The target is a bacterial cupin domain-containing protein, or possibly one domain of it: MRAYVVNVLAILAAATPALAGDPQIIGEKNGKDVVTVRVPDASTSKQSLPFFPGVSNKNAGAKNLSLLKVVIPPGASAQAHVHKGYESAIYLLQGSVETKYGEHLEKSVVNVAGDFIYIPADVPHQPTNLSKTEPAIAIVARNDGDEQEHVILLPKK

The starting binder is a 70-residue minibinder: QPSPFEYFMRAWMELKQLVKEREENGIDDAETAKLRKLLKEYMKAFTGGFEGFDYDDEDAMEAFIRALMQ

A model of the two together, with the target as the first chain:
């Protein structure tokens, strides 16, 4: 009992989100070389979901692109948000997601695994994982190399 | 070379396995209850609390951890 409790506490202290490892970047960010970004740990996005930052200006020197993976826990929602001036393209790898959208989140769409999703610039949206038991996993591209700096959160209800 | 995130996820999964083995052996005592509470509290501390996520659902927590390990 005591021995494994001590081990678990030591592991938890090492695994806090503040201690998440940095991406491994392979290749030079010089505008001429292919850059590989290997992300060992999830971070928390401004929209309050776990994500694996991938291609960005910071990680790869990308000027007008980002590409990342998002995991939506069972039943979880992102905070409602908008990307002013920036488009998003999404591939849903796993799960079923309802996205509320519009100026007052008055519209919705349900997507399933295998779907390709386009979210126009300036459209407020809030995704929710419809499964209470399984995570949803999505790959997200945006025409913004600094996409986390330009997330605009809507007030919570 | 495990990251801090990977250490946490593996430790959580090992603790979950320990609880499962106690239950399979018919051991449902105060110690088992403490271990179940630990699973929930460590997940909450690790994640910071996700809106809509049921931290009383051990299977949902396990599914989430497995998705992060992919």
């Amino acid at each position: 009992m005591r021995a494994y409790v001590v081990n678990v506490l030591a592991i938890l202290a090492a695994a806090t989100p503040a201690l998440a490892g940095d991406p491994q970047i392979i290749g030079e960010k010089n505008g001429k070389d292919v850059v590989t970004v290997r992300v060992p740990d999830a971070s928390t996005s401004k929209q309050s979901l776990p994500f694996f930052p991938g291609v960005s200006n910071k990680n790869a020197g990308a000027k007008n692109l980002s590409l990342l993976k998002v995991v939506i826990p069972p039943g979880a929602s992102a905070q409602a948000h908008v990307h002013k001036g920036y488009e998003s393209a999404i591939y849903l790898l796993q799960g079923s997601v309802e996205t509320k959208y519009g100026e007052h989140l008055e519209k919705s769409v349900v997507n399933v695994a295998g779907d390709f999703i386009y979210i126009p610039a300036d459209v407020p949206h809030q995704p929710t994982n419809l499964s209470k038991t399984e995570p949803a996993i999505a790959i997200v591209a945006r025409n913004d190399g600094d996409e986390q700096e330009h997330v605009i959160l809507l007030p919570k209800k | 070379q495990p990251s801090p995130f990977e250490y946490f996820m593996r430790a959580w999964m090992e603790l979950k396995q320990l609880v499962k083995e106690r239950e399979e052996n018919g051991i449902d005592d105060a110690e088992t209850a403490k271990l179940r509470k630990l699973l929930k509290e460590y997940m909450k501390a690790f994640t910071g609390g996700f809106e809509g996520f049921d931290y009383d659902d051990e299977d949902a927590m396990e599914a989430f951890i497995r998705a992060l390990m992919q």

The site spans two parts of the target. One is a largely hydrophobic N-terminal helix, carrying V5, V6, L9, L12 and A13, and the loop that follows it through T16 and L19. The other is a surface of strands and loops that includes D41 and A42, P50 and F52, V71, the stretch from P73 to S77, and P135. The structures and binding changes described here all come from computation, and none is measured in the lab. Each mutant is made from, and compared with, the best design so far, which I call the working design.

The first mutant is E6Q+F50V, with one substitution in the binder's helix 1 and one in the loop between helices 2 and 3. The starting binder cannot be placed reliably on the target, so neither old residue has contacts to report. With this pair, predicted binding goes up, and the mutant becomes the working design. V50 rests on target A76, while Q6 only grazes target D41. A smaller hydrophobic side chain may seat the loop better, or removing a negative charge near the aspartate may help, but the two effects cannot be separated.

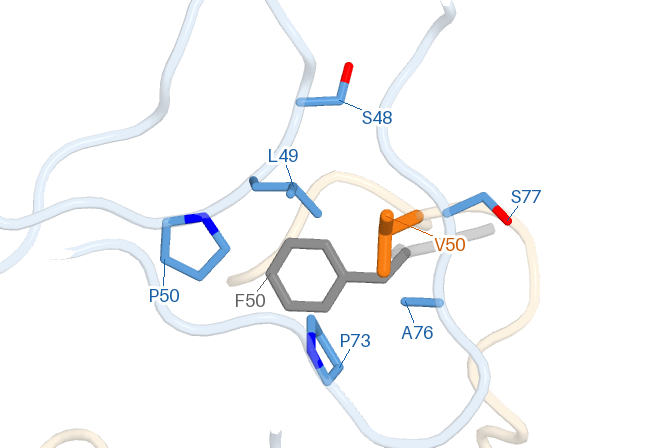
F50V is shown with the old side chain in gray, the new one in orange, and target residues including P50, P73, A76 and S77 in blue. In every panel, a dashed line is a polar contact in that particular model; some don't hold up in repeat predictions, and the text doesn't count them.

G52R puts a long, charged side chain on a binder loop glycine that lightly brushes target P74, G75 and A76. The binder with G52R is predicted to underperform the working design by a wide margin. It has no dependable placement, so there are no new contacts to read. I suspect that the loop needs either glycine's small size or the backbone angles that glycine allows.

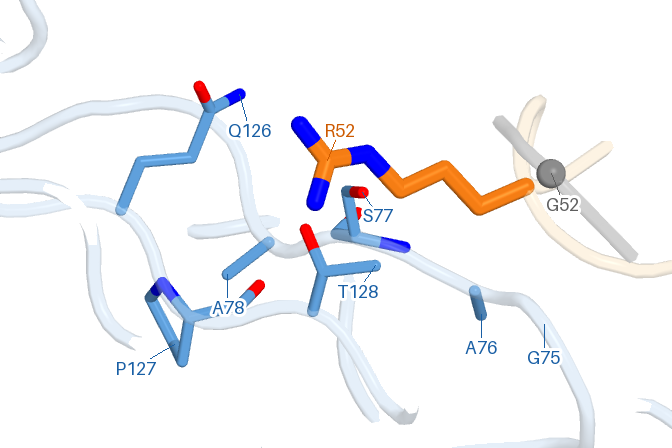
G52R is laid onto the earlier design's pose, near target G75, A76, S77 and Q126.

F5Y+A11S adds a hydroxyl at two positions in helix 1, where F5 lies against target D41 and A42, and A11 against target I11 and L12. Given these substitutions, the mutant is expected to fall short of the working design, and its position on the target becomes uncertain. Burying a hydroxyl without a partner is costly, which could be the trouble at either position or at both.

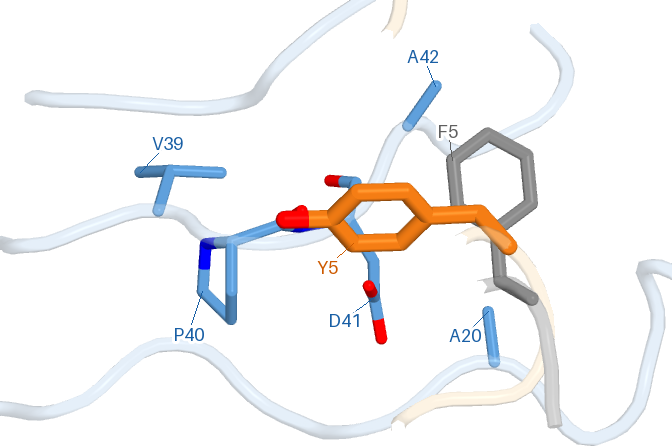
F5Y is overlaid on the earlier design's pose, beside target A20, P40, D41 and A42.

G52Y returns to the glycine that skims target P74 to A76, this time with an aromatic ring. Predicted binding drops sharply, and no reliable complex emerges. Tyrosine and arginine differ in charge yet fare alike, which suggests that the trouble lies in losing glycine.

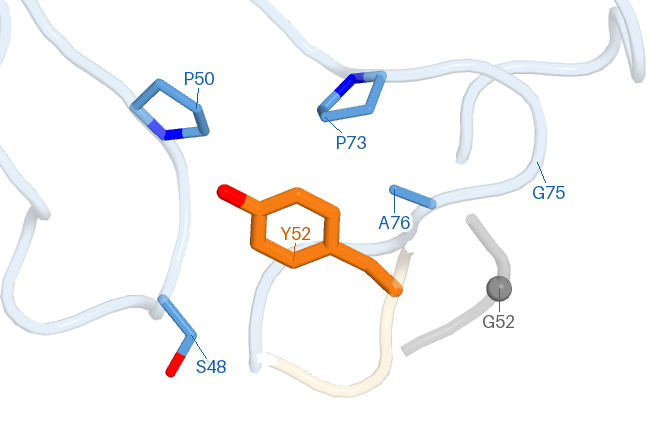
G52Y is shown with target P50, P73, G75 and A76.

F5S+D54L removes the binder's ring from target D41 and A42 and puts leucine in place of a loop aspartate that just reaches target P74. This binder is modelled as far weaker than the working design, with no trustworthy pose. Loss of the F5 packing is a plausible cause, though D54L could contribute as well.

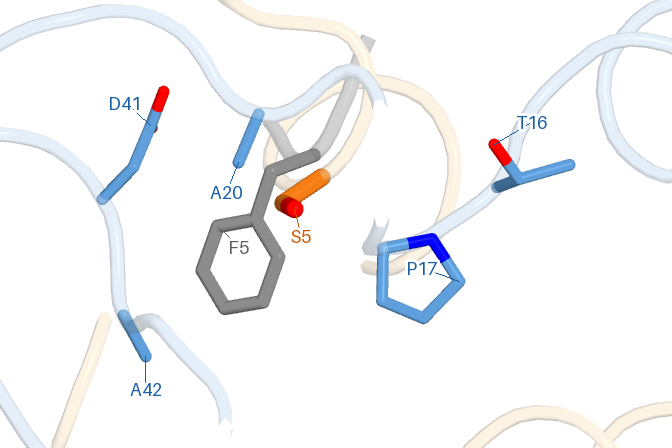
F5S is superimposed on the earlier design's pose, with target T16, A20, D41 and A42.

F53E replaces a binder loop phenylalanine that sits on target P73 and P74. Given F53E, the mutant is expected to bind far less well than the working design, and it cannot be placed with confidence. Proline rings make good partners for an aromatic face, and a flexible, charged glutamate probably offers them little.

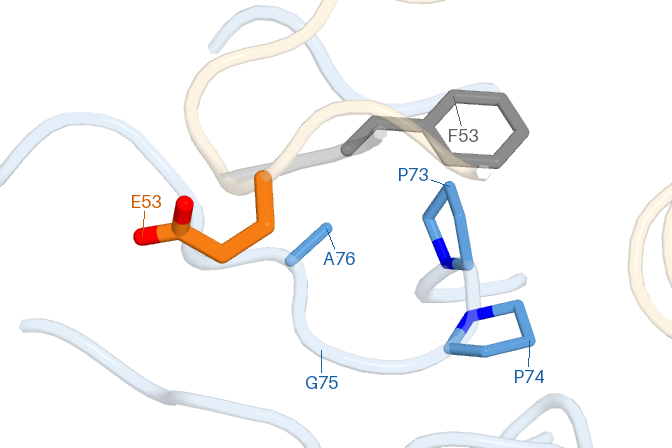
F53E is shown beside target P73, P74, G75 and A76.

W12L shrinks a tryptophan in helix 1 that, for all its size, makes only glancing contact with target L12. Predicted binding rises greatly, and W12L is carried forward. The new leucine packs against target L9, as binder F8 now does, and binder F5 gains both packing and a backbone-to-backbone hydrogen bond with target L19. In exchange, binder A11, L18 and L38 lose their contacts with target L12, V5 and L9, respectively. My reading is that the bulky indole keeps helix 1 from settling against the target, so its removal may matter more than what replaces it.

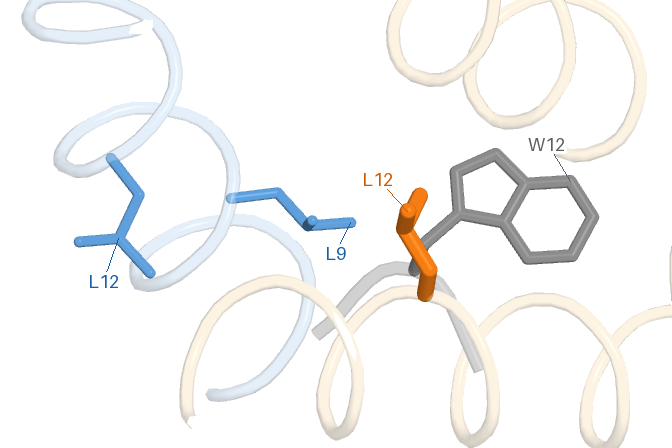
W12L is shown with target L9 and L12.

E14D shortens an acidic side chain in helix 1 that leans on target V5. The binder with E14D is predicted to roughly match the working design, which keeps E14. The aspartate holds on to target V5 and adds a hydrogen bond to target Y4. Such a bond has to compete with water, which may be why it brings no clear gain.

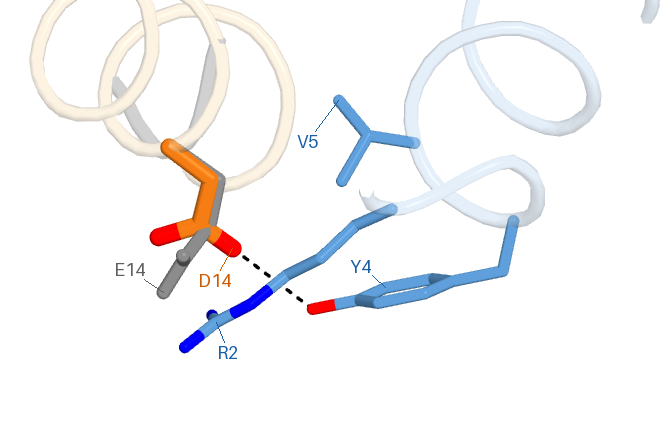
E14D is shown near target R2, Y4 and V5.

E51W changes a binder loop residue whose backbone hydrogen bonds to the backbone of target S77. Given E51W, the mutant is expected to fall far short of the working design. Yet the backbone bond survives, the tryptophan lies against target K156, and binder L68 picks up target F52. These contacts do not explain the loss, although giving up a charge for a large hydrophobic ring may be unfavorable in this loop.

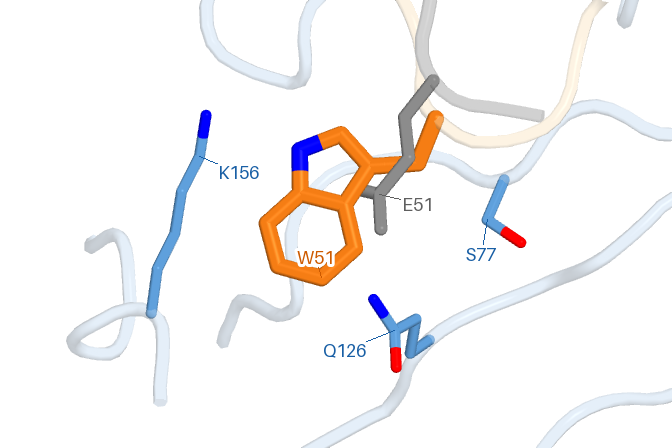
E51W is shown with target S77, Q126 and K156.

A11W+Y42L alters two binder residues facing the target's helix: A11 touches target L9, and Y42, in helix 2, covers target L9 and A13. Computed binding goes down. W11 merely brushes target Y4 and N7, and L42 meets target L12. Binder F8 and L12 both lose target L9, and binder E14 loses target V5. The helices seem to mesh less well, whether from added bulk at position 11, the missing ring at 42, or both.

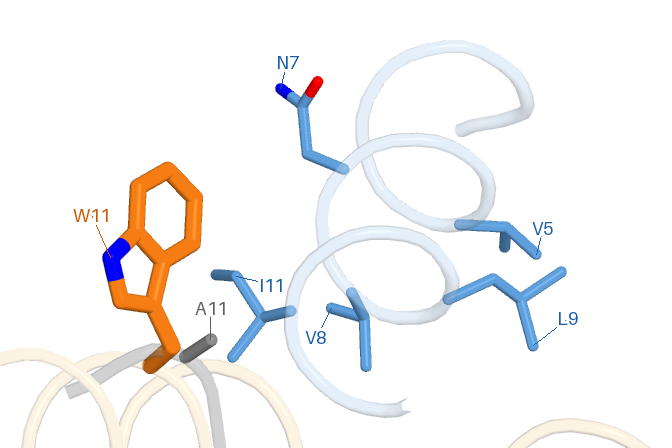
A11W is shown among target V5, N7, V8, L9 and I11.

S3H replaces the serine just ahead of helix 1 that hydrogen bonds to target D41. The binder with S3H is predicted to trail the working design badly. The pose shifts, with the histidine against target G21 and V39 and bonded to the backbone of target D22. Binder F5 moves to target F52, giving up its packing on target L19 and D41 and its backbone bond to L19. Binder L12 and L38 gain target L12 and L9, respectively, but that appears to be poor compensation. The small serine probably helps hold this end of the helix in register.

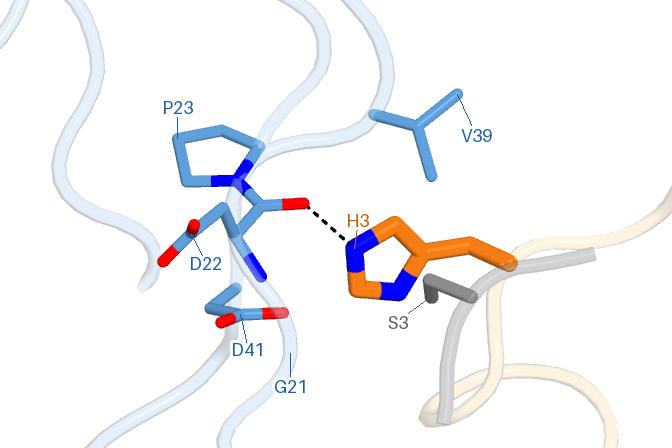
S3H is shown with the old binder laid onto the new pose, near target G21, D22, V39 and D41.

G52S places a small polar side chain on the glycine at the edge of target P74, G75 and A76. Given G52S, binding is expected to be far weaker than in the working design, again without a credible pose. Since serine fares as poorly as arginine and tyrosine, the likely requirement is a backbone conformation or a close approach that only glycine permits.

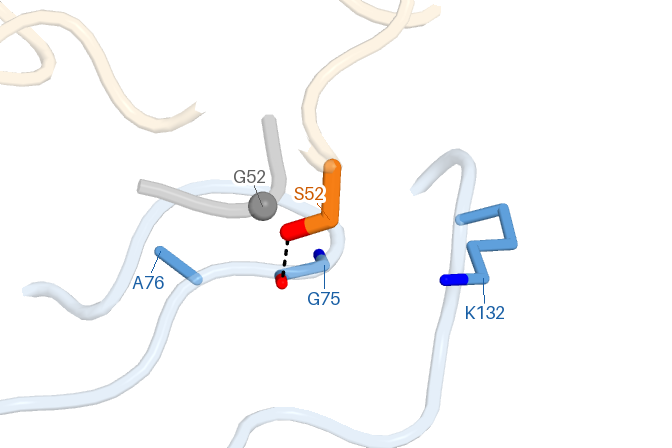
G52S is shown with target G75, A76 and K132.

E31Y changes a helix 2 glutamate that has no consistent contact with the target. Predicted binding stays about where it is, and the substitution is not kept. The tyrosine just reaches target M1, so this position is probably too peripheral to matter much.

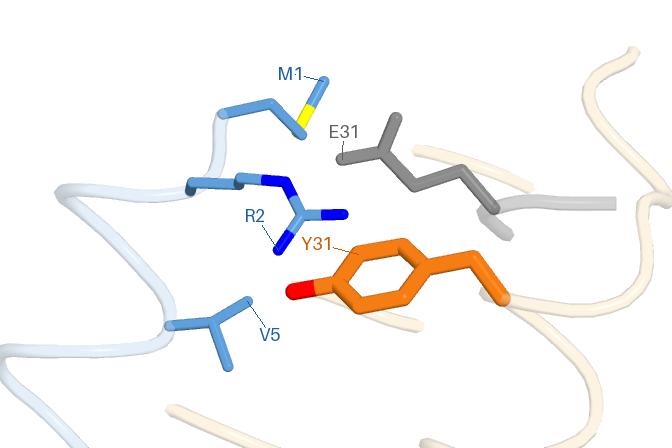
E31Y is shown near target M1, R2 and V5.

T47S removes a methyl group from a helix 2 residue in light contact with target T44 and S48. The binder with T47S is modelled as about level with the working design, so T47 stays. Serine keeps the same light contacts, while binder L35 gains target M1 and binder Q70 hydrogen bonds to target K69. Neither the methyl nor these outlying additions seem to count for much.

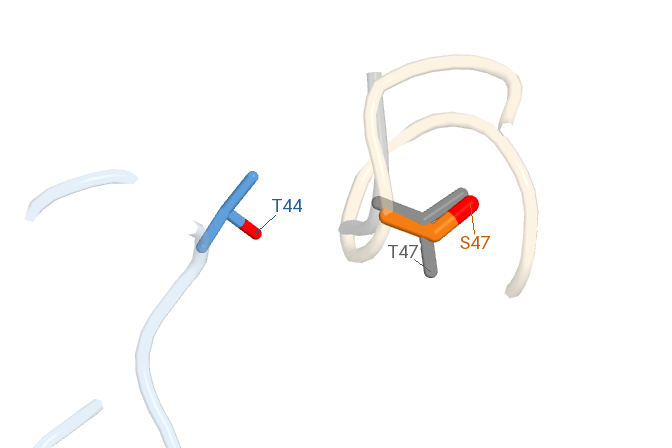
T47S is shown beside target T44.

L68V shortens a helix 3 leucine that rests on target P50. Given L68V, the mutant is expected to bind less well than the working design. The valine meets target V71 instead, and helix 1 changes partners too: binder F8, A11 and L12 all lose target L9, with F8 gaining target A15 and A11 gaining target I11 and L12. Leucine's reach may help set how the whole bundle sits across the site.

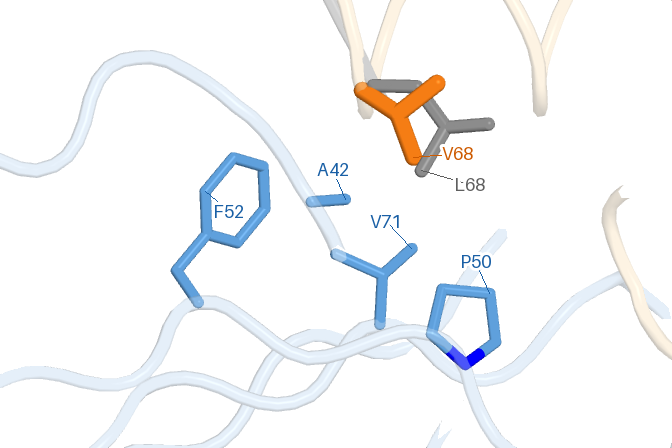
L68V is shown with target A42, P50, F52 and V71.

F8L+G52R changes the helix 1 phenylalanine nestled among target L9, L12 and L19, together with the glycine beside target P74 to A76. Predicted binding falls steeply, and the binder has no well-defined placement. G52R alone does comparable damage in an earlier background, so this mutant says little about leucine at position 8.

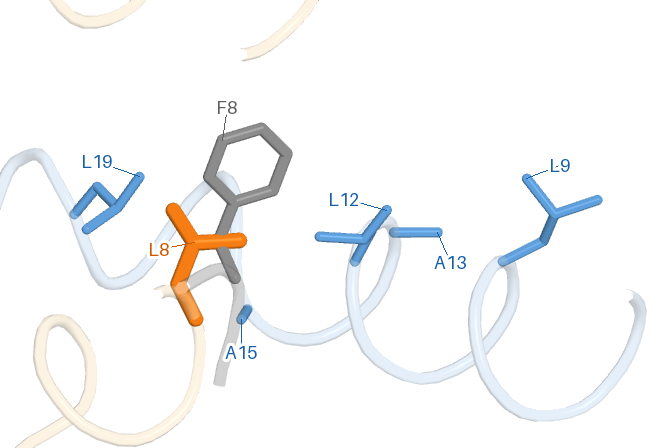
F8L is shown among target L9, L12, A13, A15 and L19.

E41K reverses the charge of a helix 2 residue that makes no stable contact with the target. The binder with E41K is predicted to outbind the working design and takes its place. The lysine has no steady partner either, but its neighbor Y42 gains target A10, while binder V50 loses target P73. The contacts offer no clear explanation. A longer-range electrostatic effect or a small adjustment of helix 2 is possible.

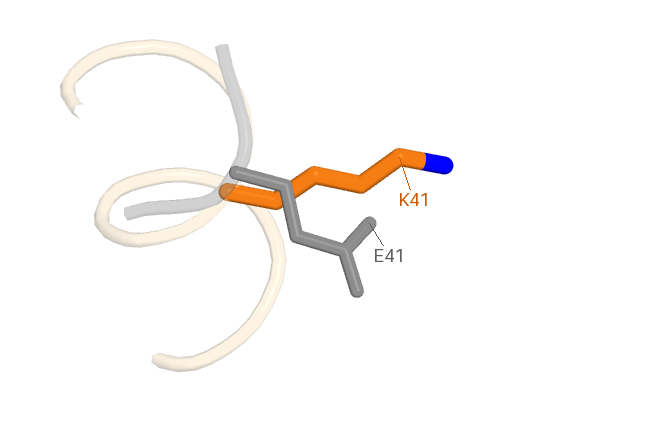
E41K is shown with no target residue close enough to be drawn.

F53Y adds a hydroxyl to the binder's ring on target P73 and P74. Given F53Y, the mutant is expected to fall short of the working design. The tyrosine still covers both prolines, and binder A60 and F64 gain target T133 and P74, respectively, so lost contacts are not the explanation. Taken with F53E, the result suggests that this spot prefers a wholly nonpolar side chain.

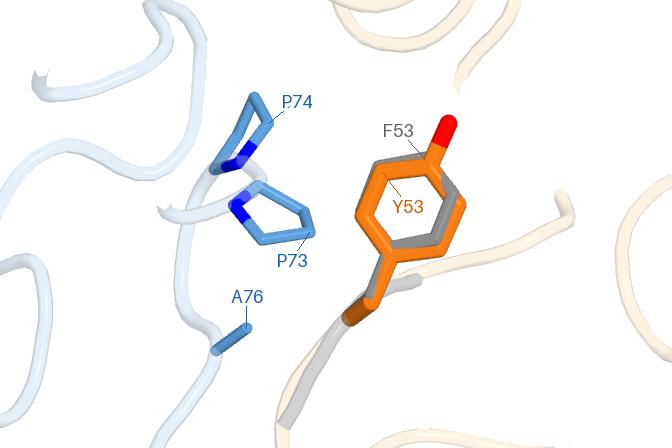
F53Y is shown against target P73, P74 and A76.

L12G strips the side chain from the binder leucine that touches target L9. Predicted binding is about unchanged, and the working design keeps its leucine. The glycine makes no lasting contact, and binder E14, L15 and L38 lose target V5, L9 and V6, respectively. Meanwhile binder L35 takes up target L9, and binder Y42 reaches target A15 and T16. The helices appear able to repack, which supports the idea that W12L helps mainly by removing tryptophan.

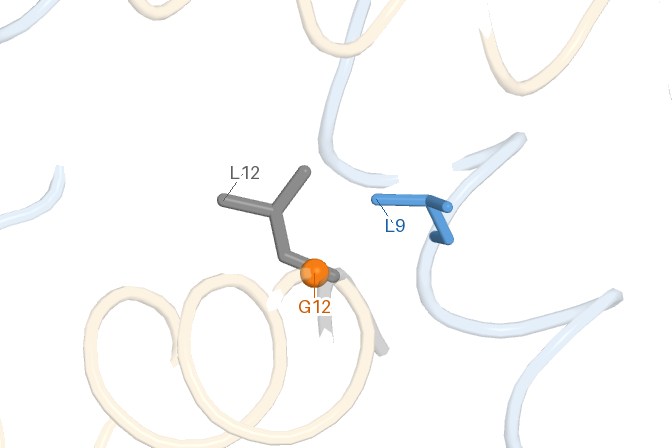
L12G is shown beside target L9.

The best design of the series is E6Q+W12L+E41K+F50V, which has a confidently modelled interface and is predicted to bind far better than the start: QPSPFQYFMRALMELKQLVKEREENGIDDAETAKLRKLLKKYMKAFTGGVEGFDYDDEDAMEAFIRALMQ

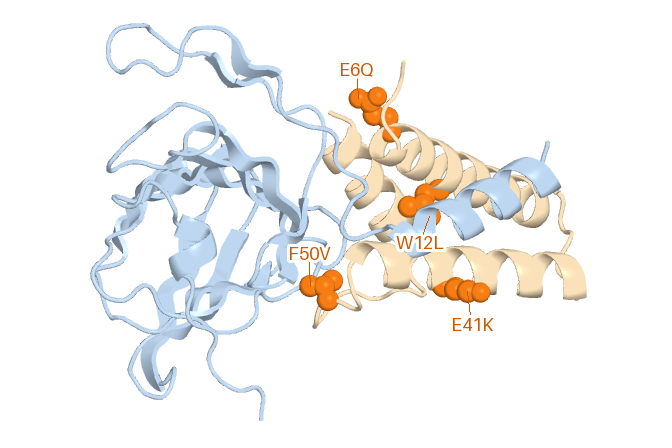
The whole final complex is shown with the target in pale blue, the binder in pale orange, and the side chains that differ from the start as orange spheres.

The predictions favor a binder that holds both parts of the site with mostly nonpolar side chains. Along the target's helix, binder F8, A11, L12, L15 and Y42 gather around target L9, with F8 extending to target L19. Position 12 does about equally well with leucine or glycine, and much worse with tryptophan. Nearby, the models favor a small hydrogen-bonding serine at binder position 3, facing target D41, while binder F5 lies on target L19, D41 and A42. Keeping binder F5, F8, A11 and Y42 is the cautious choice, although they are changed only in double mutants.

On the other part of the site, the predictions favor glycine at binder position 52, phenylalanine at 53 over target P73 and P74, and leucine over valine at 68, which joins binder F64 on the patch around target P50 and V71. Binder V50 rests on target A76, and binder E51 pairs its backbone with target S77. Away from direct contact, lysine is preferred to glutamate at binder position 41, and positions 14, 31 and 47 tolerate the substitutions tried. The things to avoid in the binder are a side chain at 52, polarity at 53, histidine at 3, and tryptophan at 12 or 51, even where the change seems to add contacts.